# Changing a minibinder against a bacterial deazaflavin-dependent oxidoreductase

The target is a bacterial deazaflavin-dependent oxidoreductase of the nitroreductase family.

Target sequence: MKEEISRALKEDRTIDIITTGAKSGLPRKTEIWFHNLNGRIIICGTPGATGGKGNPKPRDWLANLKKNPAFIFCLKESINAELKARAVEIVDIQDRRDIMSAPETRWYRDQGNSVDDLVRFSPIVEVFFEE

Starting binder: RVLVSDLTDEEFDAFRARVEAAYDANPKAFADLIRRRFGPPPSASPDAIFNQYSDATLSALYDLLYFDR

Predicted structure:
Amino acid sequence: MKEEISRALKEDRTIDIITTGAKSGLPRKTEIWFHNLNGRIIICGTPGATGGKGNPKPRDWLANLKKNPAFIFCLKESINAELKARAVEIVDIQDRRDIMSAPETRWYRDQGNSVDDLVRFSPIVEVFFEE
Amino acid sequence: RVLVSDLTDEEFDAFRARVEAAYDANPKAFADLIRRRFGPPPSASPDAIFNQYSDATLSALYDLLYFDR
């Protein structure tokens, strides 16, 4: 992996992802944050506006990745680079708790979401790069 | 006050469309407003806002856009 890409994965936050629409099959570009947890590349979010109290509305980007885990990870802050990647949903409850309790994901707790709600309802995937 | 968690799906879709329209009209001014009012995300695009902010913050944004509060 090139040094500038490795640095961007440690220092950047805002990316685009290009996923395959779960229903349409067409490319879908979404701006999103990622978090680097000691080399683990995580994409996650809050539980959602209709959620927190039961059945939150599923995120489109998660639904797309669950149907087709291959996507393009687009660095755009410190450098511009398009990386072929695969996403794996984090479903293990302890792994989800470790991720949503980590210093690097503090934003979601600071938004007033409890750790229990984040563990239950937040969308969470781990990113693995190809090459 | 309106909580975004109490909106119907149709009302929430309308809210998101209104946020998108405000952003599209002047992305820089909208981003500056979001940073001043609700704190600094790395980006204030609607995609990031709806994925990264809490229901409480989205409800405050709803009040701003619908009631100028």
């Amino acid at each position: 992996m090139k040094e500038e890409i490795s640095r961007a994965l440690k220092e950047d936050r805002t990316i685009d992802i290009i996923t395959t629409g779960a229903k349409s099959g067409l490319p879908r570009k979404t701006e999103i944050w990622f978090h680097n947890l000691n080399g683990r590349i995580i994409i996650c979010g809050t539980p959602g506006a209709t959620g927190g109290k039961g059945n939150p509305k599923p995120r489109d980007w998660l639904a797309n990745l669950k149907k087709n885990p291959a996507f393009i990870f687009c660095l755009k802050e410190s450098i511009n680079a398009e990386l072929k990647a695969r996403a794996v949903e984090i479903v293990d409850i302890q792994d989800r708790r470790d991720i949503m309790s980590a210093p690097e994901t503090r934003w979601y707790r600071d938004q007033g979401n409890s750790v229990d709600d984040l563990v239950r309802f937040s969308p969470i995937v781990e990113v693995f790069f190809e090459e | 006050r309106v909580l975004v968690s109490d909106l119907t799906d149709e009302e929430f879709d309308a809210f998101r469309a209104r946020v998108e329209a405000a952003y599209d009209a002047n992305p820089k001014a909208f981003a500056d407003l979001i940073r001043r009012r609700f704190g600094p995300p790395p980006s204030a695009s609607p995609d990031a806002i709806f994925n990264q902010y809490s229901d409480a913050t989205l409800s405050a944004l709803y009040d701003l856009l619908y009631f100028d509060r």

All structures and binding effects described here are computed predictions, not experimental measurements.

## 1. P42Y+A48R+D55F

The binder's P42 rests against target R13 and W33, A48 grazes target E31, and D55 hydrogen-bonds to the backbone of target A49. The predicted affinity conferred by P42Y+A48R+D55F falls far below that of the parent, here the starting design. The variant cannot be placed reliably, so contacts cannot tell us which of these larger side chains is responsible.

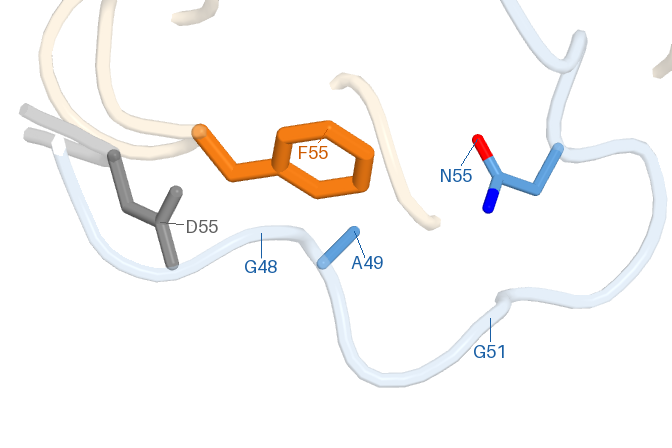
D55F, with the old side chain in gray, the new one in orange, and target G48, A49, G51 and N55 in blue. Each close-up shows one of several predicted models, with close polar atoms joined by dashes; the description keeps to bonds found in a majority of the models.

## 2. D9S+L33A+N51D

Binder D9 and L33 make no lasting contact, whereas N51 hydrogen-bonds to target C44, T46, R59 and W61. For this variant, we'd expect binding to be much weaker than the parent's. No dependable complex emerges. Aspartate lacks asparagine's side-chain hydrogen-bond donor, which may break the link to the target's C44 backbone.

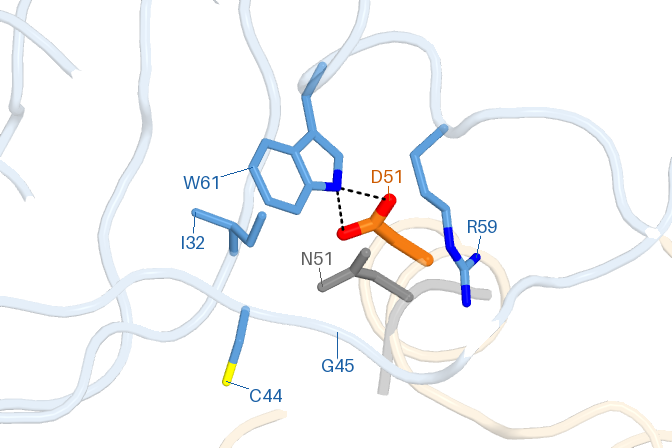
N51D beside target I32, C44, R59 and W61.

## 3. S45Y+F50N+N51E

Alongside N51, this changes binder S45, which hydrogen-bonds to target E31, and F50, whose backbone bonds to target R59. In terms of predicted binding, it is a large step backward. The binding mode is uncertain, plausibly because several polar contacts are disturbed together.

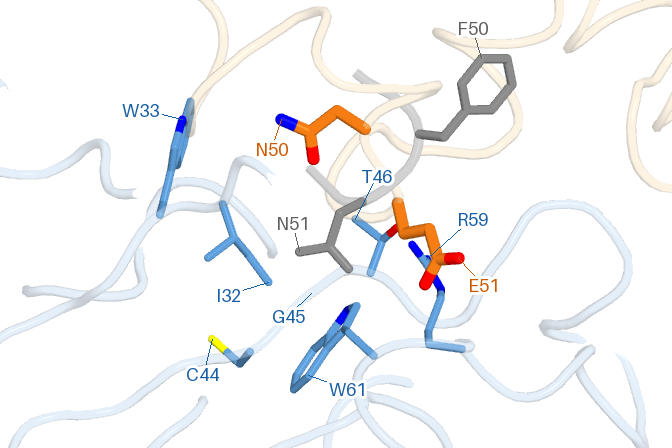
N51E and F50N, laid onto the parent's pose, near target C44, T46, R59 and W61.

## 4. S45T+D55A+Y66F

Binder S45 and D55 bond to target E31 and A49, respectively, while Y66 has no regular partner. Applied to the parent, these changes strongly disfavor binding in the model. Neither T45 nor A55 keeps its hydrogen bond, and binder Q52 stops packing against target Y108. Losing two separate polar anchors probably contributes.

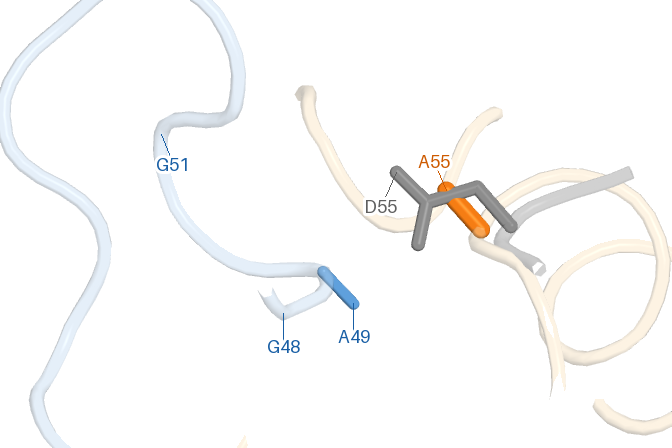
D55A beside target G48, A49 and G51.

## 5. F12W+A48L+Q52H

Binder F12 lies against target A49, A48 hardly reaches target E31, and Q52 contacts target W33, W107 and Y108. The computed affinity conferred by F12W+A48L+Q52H exceeds the parent's, and all three changes carry forward.

W12 keeps the A49 contact, L48 packs against target E31 and I32, and H52 nestles among target I32, W33, W107 and Y108, giving up the hydrogen bond to Y108. Binder D6 gains a salt bridge to target K53, while binder S43 loses its bond to E31. Fuller coverage of the hydrophobic patch is a likely explanation, though no change is isolated.

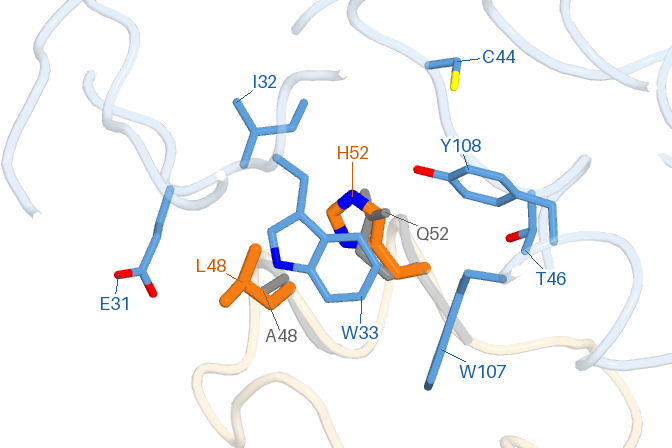
Q52H and A48L with target E31, I32, W33, W107 and Y108.

## 6. S43P+S45T+L48A

In the new parent, S43 skims target E31, S45 bonds to it, and L48 covers both it and I32. If S43P+S45T+L48A is applied, binding is predicted to go down. P43 adds packing and T45 keeps the bond, but A48 scarcely reaches the target and binder D47 releases E31. The added contacts apparently cannot offset those losses.

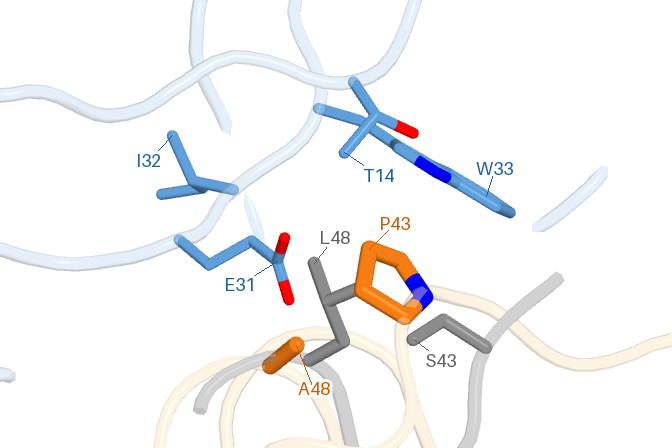
L48A and S43P near target T14, E31, I32 and W33.

## 7. L48T+N51Y+Y53L

Binder L48 supplies packing, N51 holds the polar network, and Y53 touches target T46 and W107. We'd expect this variant to bind far more weakly than the parent. L53 preserves its contacts and T48 bonds to target E31, but both T48 and binder H52 leave target I32. Y51 packs against target R59 and W61 without the former side-chain hydrogen bonds, probably a poor exchange.

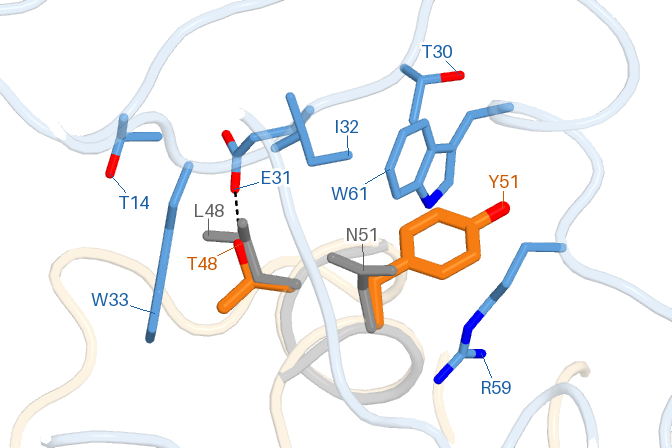
N51Y and L48T with target E31, I32, R59 and W61.

## 8. V4L+H52F+L58P

Binder V4 and L58 only brush the target's A49 loop, while H52 occupies the aromatic patch. For modelled binding, V4L+H52F+L58P is a major setback. There is no trustworthy arrangement to inspect. Proline could disrupt the binder's fourth helix, or phenylalanine could fit poorly where histidine sat.

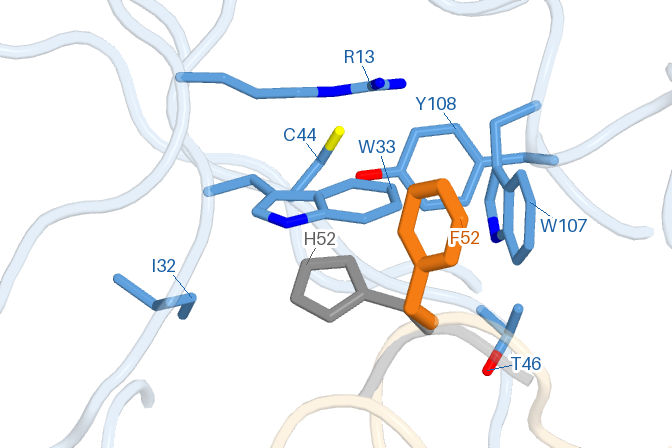
H52F, laid onto the parent's pose, among target I32, W33, W107 and Y108.

## 9. S5E+W12Y+P41M

Binder S5 lightly touches target A49 and K53, W12 sits against A49, and P41 now lacks a stable contact. Applied to the parent, S5E+W12Y+P41M is predicted to favor binding, and this variant becomes the parent.

E5 packs against target T50, and Y12 reaches both A49 and target K57. Broader contact with this target loop may outweigh the loss of binder D6's salt bridge and of H52's packing against target W107.

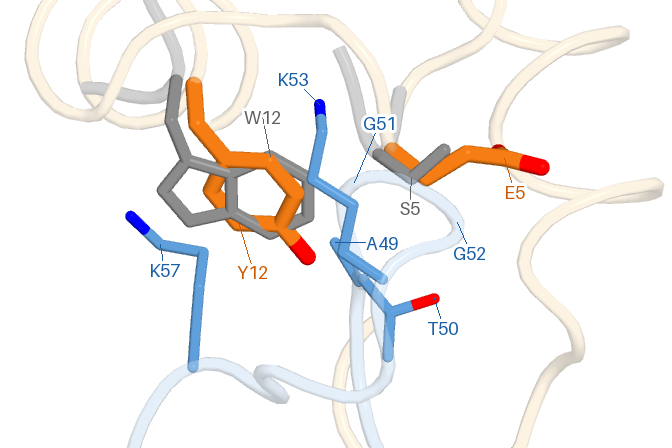
S5E and W12Y along target A49, T50, K53 and K57.

## 10. V4N+L48D+D55G

Binder V4 grazes target A49, D55 leans on it, and L48 now spans target E31, I32 and W33. With V4N+L48D+D55G, expected binding drops steeply. The complex is poorly defined. Aspartate would bring negative charge to a largely hydrophobic patch beside E31, and glycine may loosen the start of helix 4.

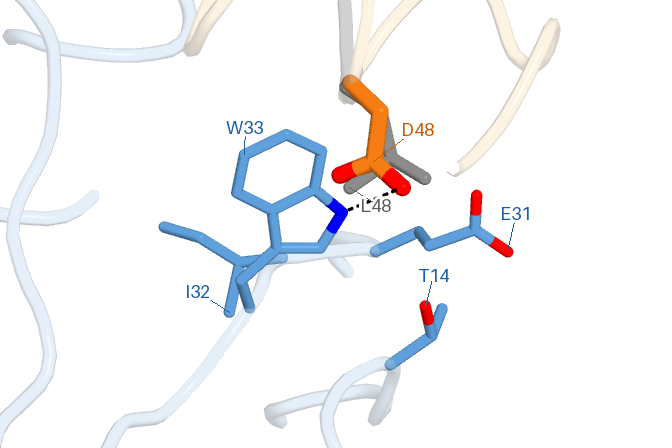
L48D facing target E31, I32 and W33.

## 11. P42M+N51W+Y53M

Binder P42 touches target W33 and W107, Y53 also meets W107, and N51 makes its hydrogen bonds. The predicted affinity conferred by these changes trails the parent's. M42 retains only W107, which M53 no longer packs against. W51 bonds to target T30 and packs against I32, R59 and W61, so a large ring can fit, but seemingly without making up for the lost contacts.

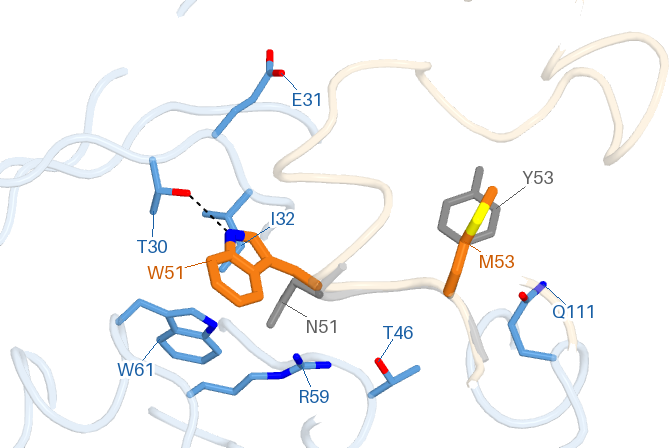
N51W and Y53M near target T30, T46, R59, W61 and Q111.

## 12. F50E+N51Q+S54L

Binder F50 just reaches target R59, N51 bonds to it, and S54 makes two hydrogen bonds with target Q111. For F50E+N51Q+S54L, we'd expect much weaker binding than the parent's. Its placement is unresolved. Glutamine's extra methylene may misalign the amide, and leucine lacks serine's bonding hydroxyl.

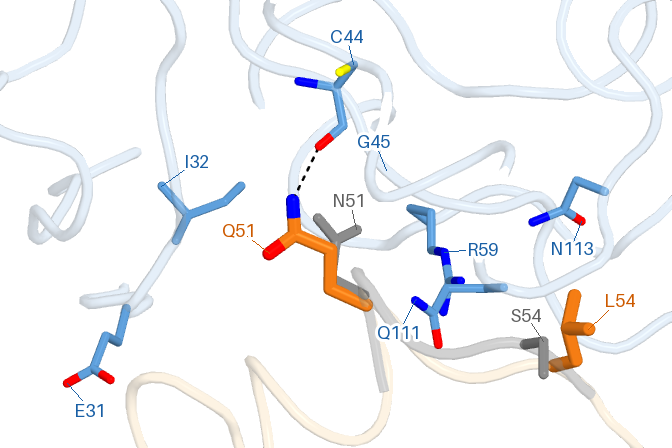
N51Q and S54L with target C44, R59, Q111 and N113.

## 13. S43R+N51Y+S54Y

Binder S43 has only a glancing contact with target E31, whereas N51 and S54 anchor the binder around target T46 and Q111. In terms of computed binding, this variant is a long step back from the parent. No convincing complex forms, perhaps because tyrosines cannot reproduce the bonding geometry of two short polar side chains.

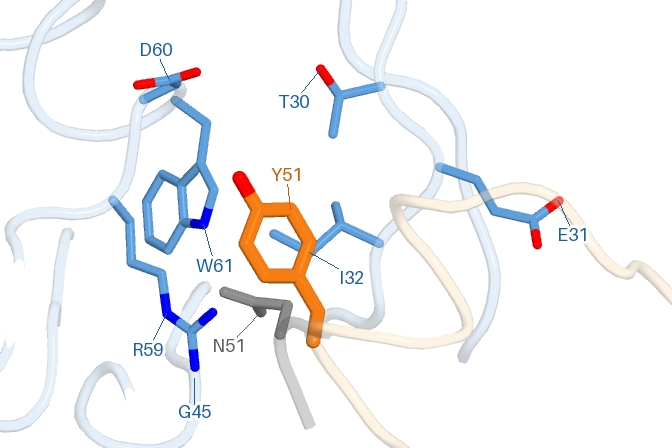
N51Y among target T30, I32, R59 and W61.

## 14. D6N+D9E+D47L

Binder D6 has no steady partner, D9 forms a salt bridge with target K57, and D47 lies against target T30 and E31, bonding to the latter's backbone. Applied to the parent, these changes heavily disfavor predicted binding. E9 keeps the bridge and binder L7 gains a backbone bond to target G52, but L47 hardly meets E31. Losing the aspartate's grip on the strand is the likeliest cause.

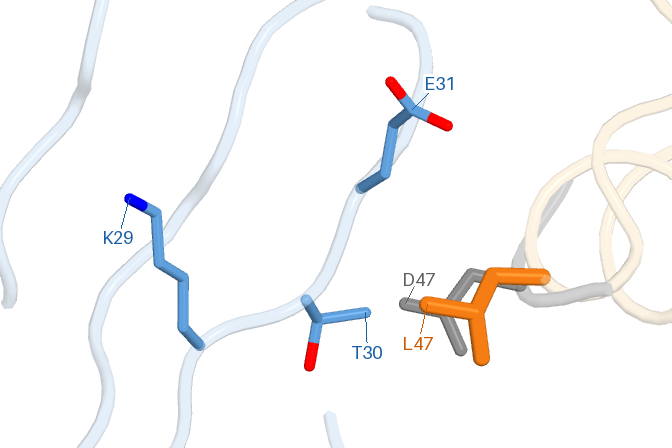
D47L beside target K29, T30 and E31.

## 15. D47P+L48I+N51T

In binder helix 3, D47 and L48 hold the target strand around E31, while N51 bonds to target C44, R59 and W61. If all three are changed this way, modelled binding declines. I48 preserves the packing, but P47 loses its hydrogen bond and T51 keeps only those made by its backbone. New bonds from binder H52 and T57 to target C44 and Q111 may cushion the loss.

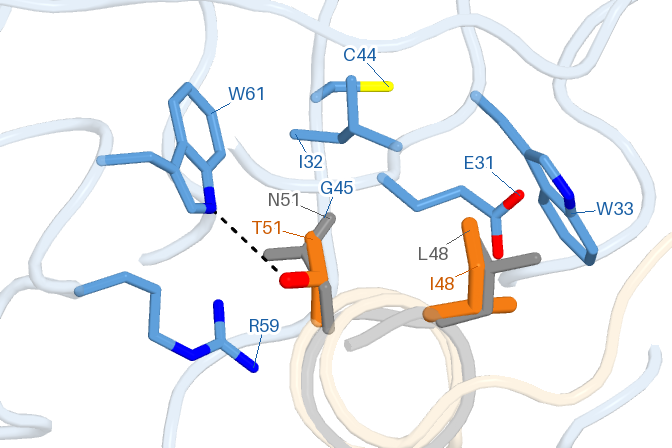
N51T and L48I with target I32, W33, C44, R59 and W61.

## 16. D47K+N51Q+Y53L

Binder D47 grips the target's E31 backbone, N51 fills the polar site, and Y53 lies against target W107. The expected affinity conferred by D47K+N51Q+Y53L lags far behind the parent's. The new contacts cannot be assigned, but reversing one anchor's charge while lengthening another is a plausible cause.

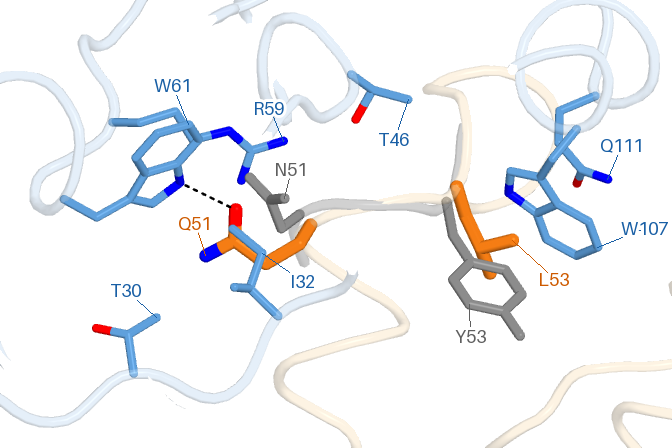
N51Q and Y53L near target T46, R59, W61 and W107.

## 17. A31G+A44P+A60R

These binder alanines sit in helix 2, a loop and helix 4, and none consistently touches the target. For A31G+A44P+A60R, we'd expect stronger binding than the parent's, and all three changes are kept.

The new residues make no steady contact either. Binder M41 now packs against target W33 and W107, H52 regains its W107 packing, and P42 leaves W33. The binder loop may have shifted, but the contacts do not show how these changes help.

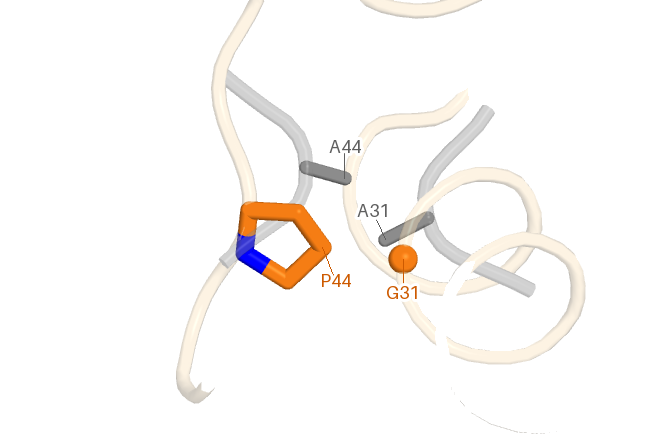
A31G and A44P, with no target residue close enough to draw.

## 18. L48A+Y53R+D55P

Binder L48 spans target E31 to W33, Y53 rests on target W107 and Q111, and D55 bonds to target A49. In terms of predicted binding, this variant is a step backward. R53 hydrogen-bonds to Q111, but P55 loses the A49 bond, A48 only skims the strand, and binder H52 leaves target I32. As in variant 6, thinner packing probably contributes.

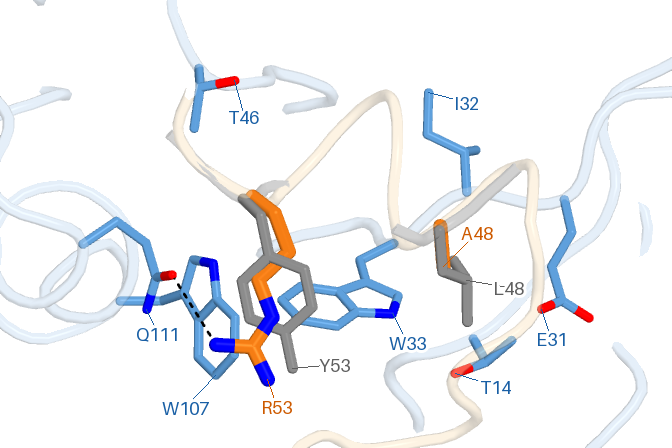
Y53R and L48A with target E31, I32, W33, W107 and Q111.

## 19. D6N+S45V+L48G

Binder D6 remains unengaged, S45 bonds to target E31, and L48 covers the strand there. Applied to the parent, D6N+S45V+L48G is computed to disfavor binding severely. V45 touches E31 but has no hydroxyl to offer, G48 makes almost no contact, and binder H52 again loses target I32. A new bond from binder S43 to E31 seems insufficient compensation.

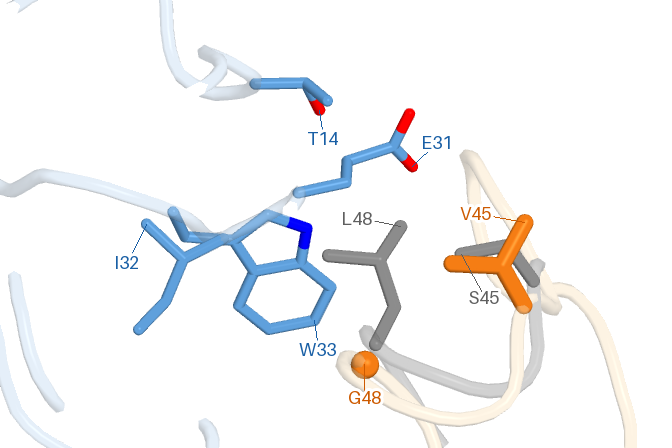
L48G and S45V beside target T14, E31, I32 and W33.

## The final design and what the predictions favor

Variant 17 is the best design overall, with far better predicted binding than the start. It carries S5E+F12Y+A31G+P41M+A44P+A48L+Q52H+A60R.

Final sequence: RVLVEDLTDEEYDAFRARVEAAYDANPKAFGDLIRRRFGPMPSPSPDLIFNHYSDATLSRLYDLLYFDR

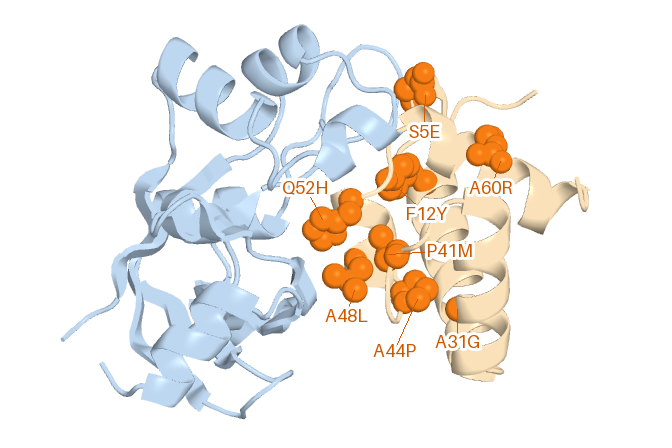
The final complex, with the target in pale blue, the binder in pale orange, and side chains that differ from the start as orange spheres.

The predictions favor an interface built around binder helix 3 and its flanks, held by short polar side chains. Binder N51 bonds to target C44, T46, R59 and W61. Binder S45 and D47 hold target E31, S54 holds target Q111, and D55 holds target A49. Every variant replacing one of these five fares worse, although each includes other changes.

Between those anchors, the target appears to want packing: leucine at binder position 48 over target I32 and W33, histidine at 52 among the target's aromatics, and methionine at 41 against target W33 and W107. At the edge, binder E5, D9 and Y12 meet target T50, K57 and A49, respectively.

The predictions argue against shrinking or charging position 48, exchanging the polar anchors for hydrophobic bulk, or assuming that aspartate or glutamine can stand in for N51. They favor keeping those hydrogen bonds and improving the packing around them, with room for changes outside the interface as well.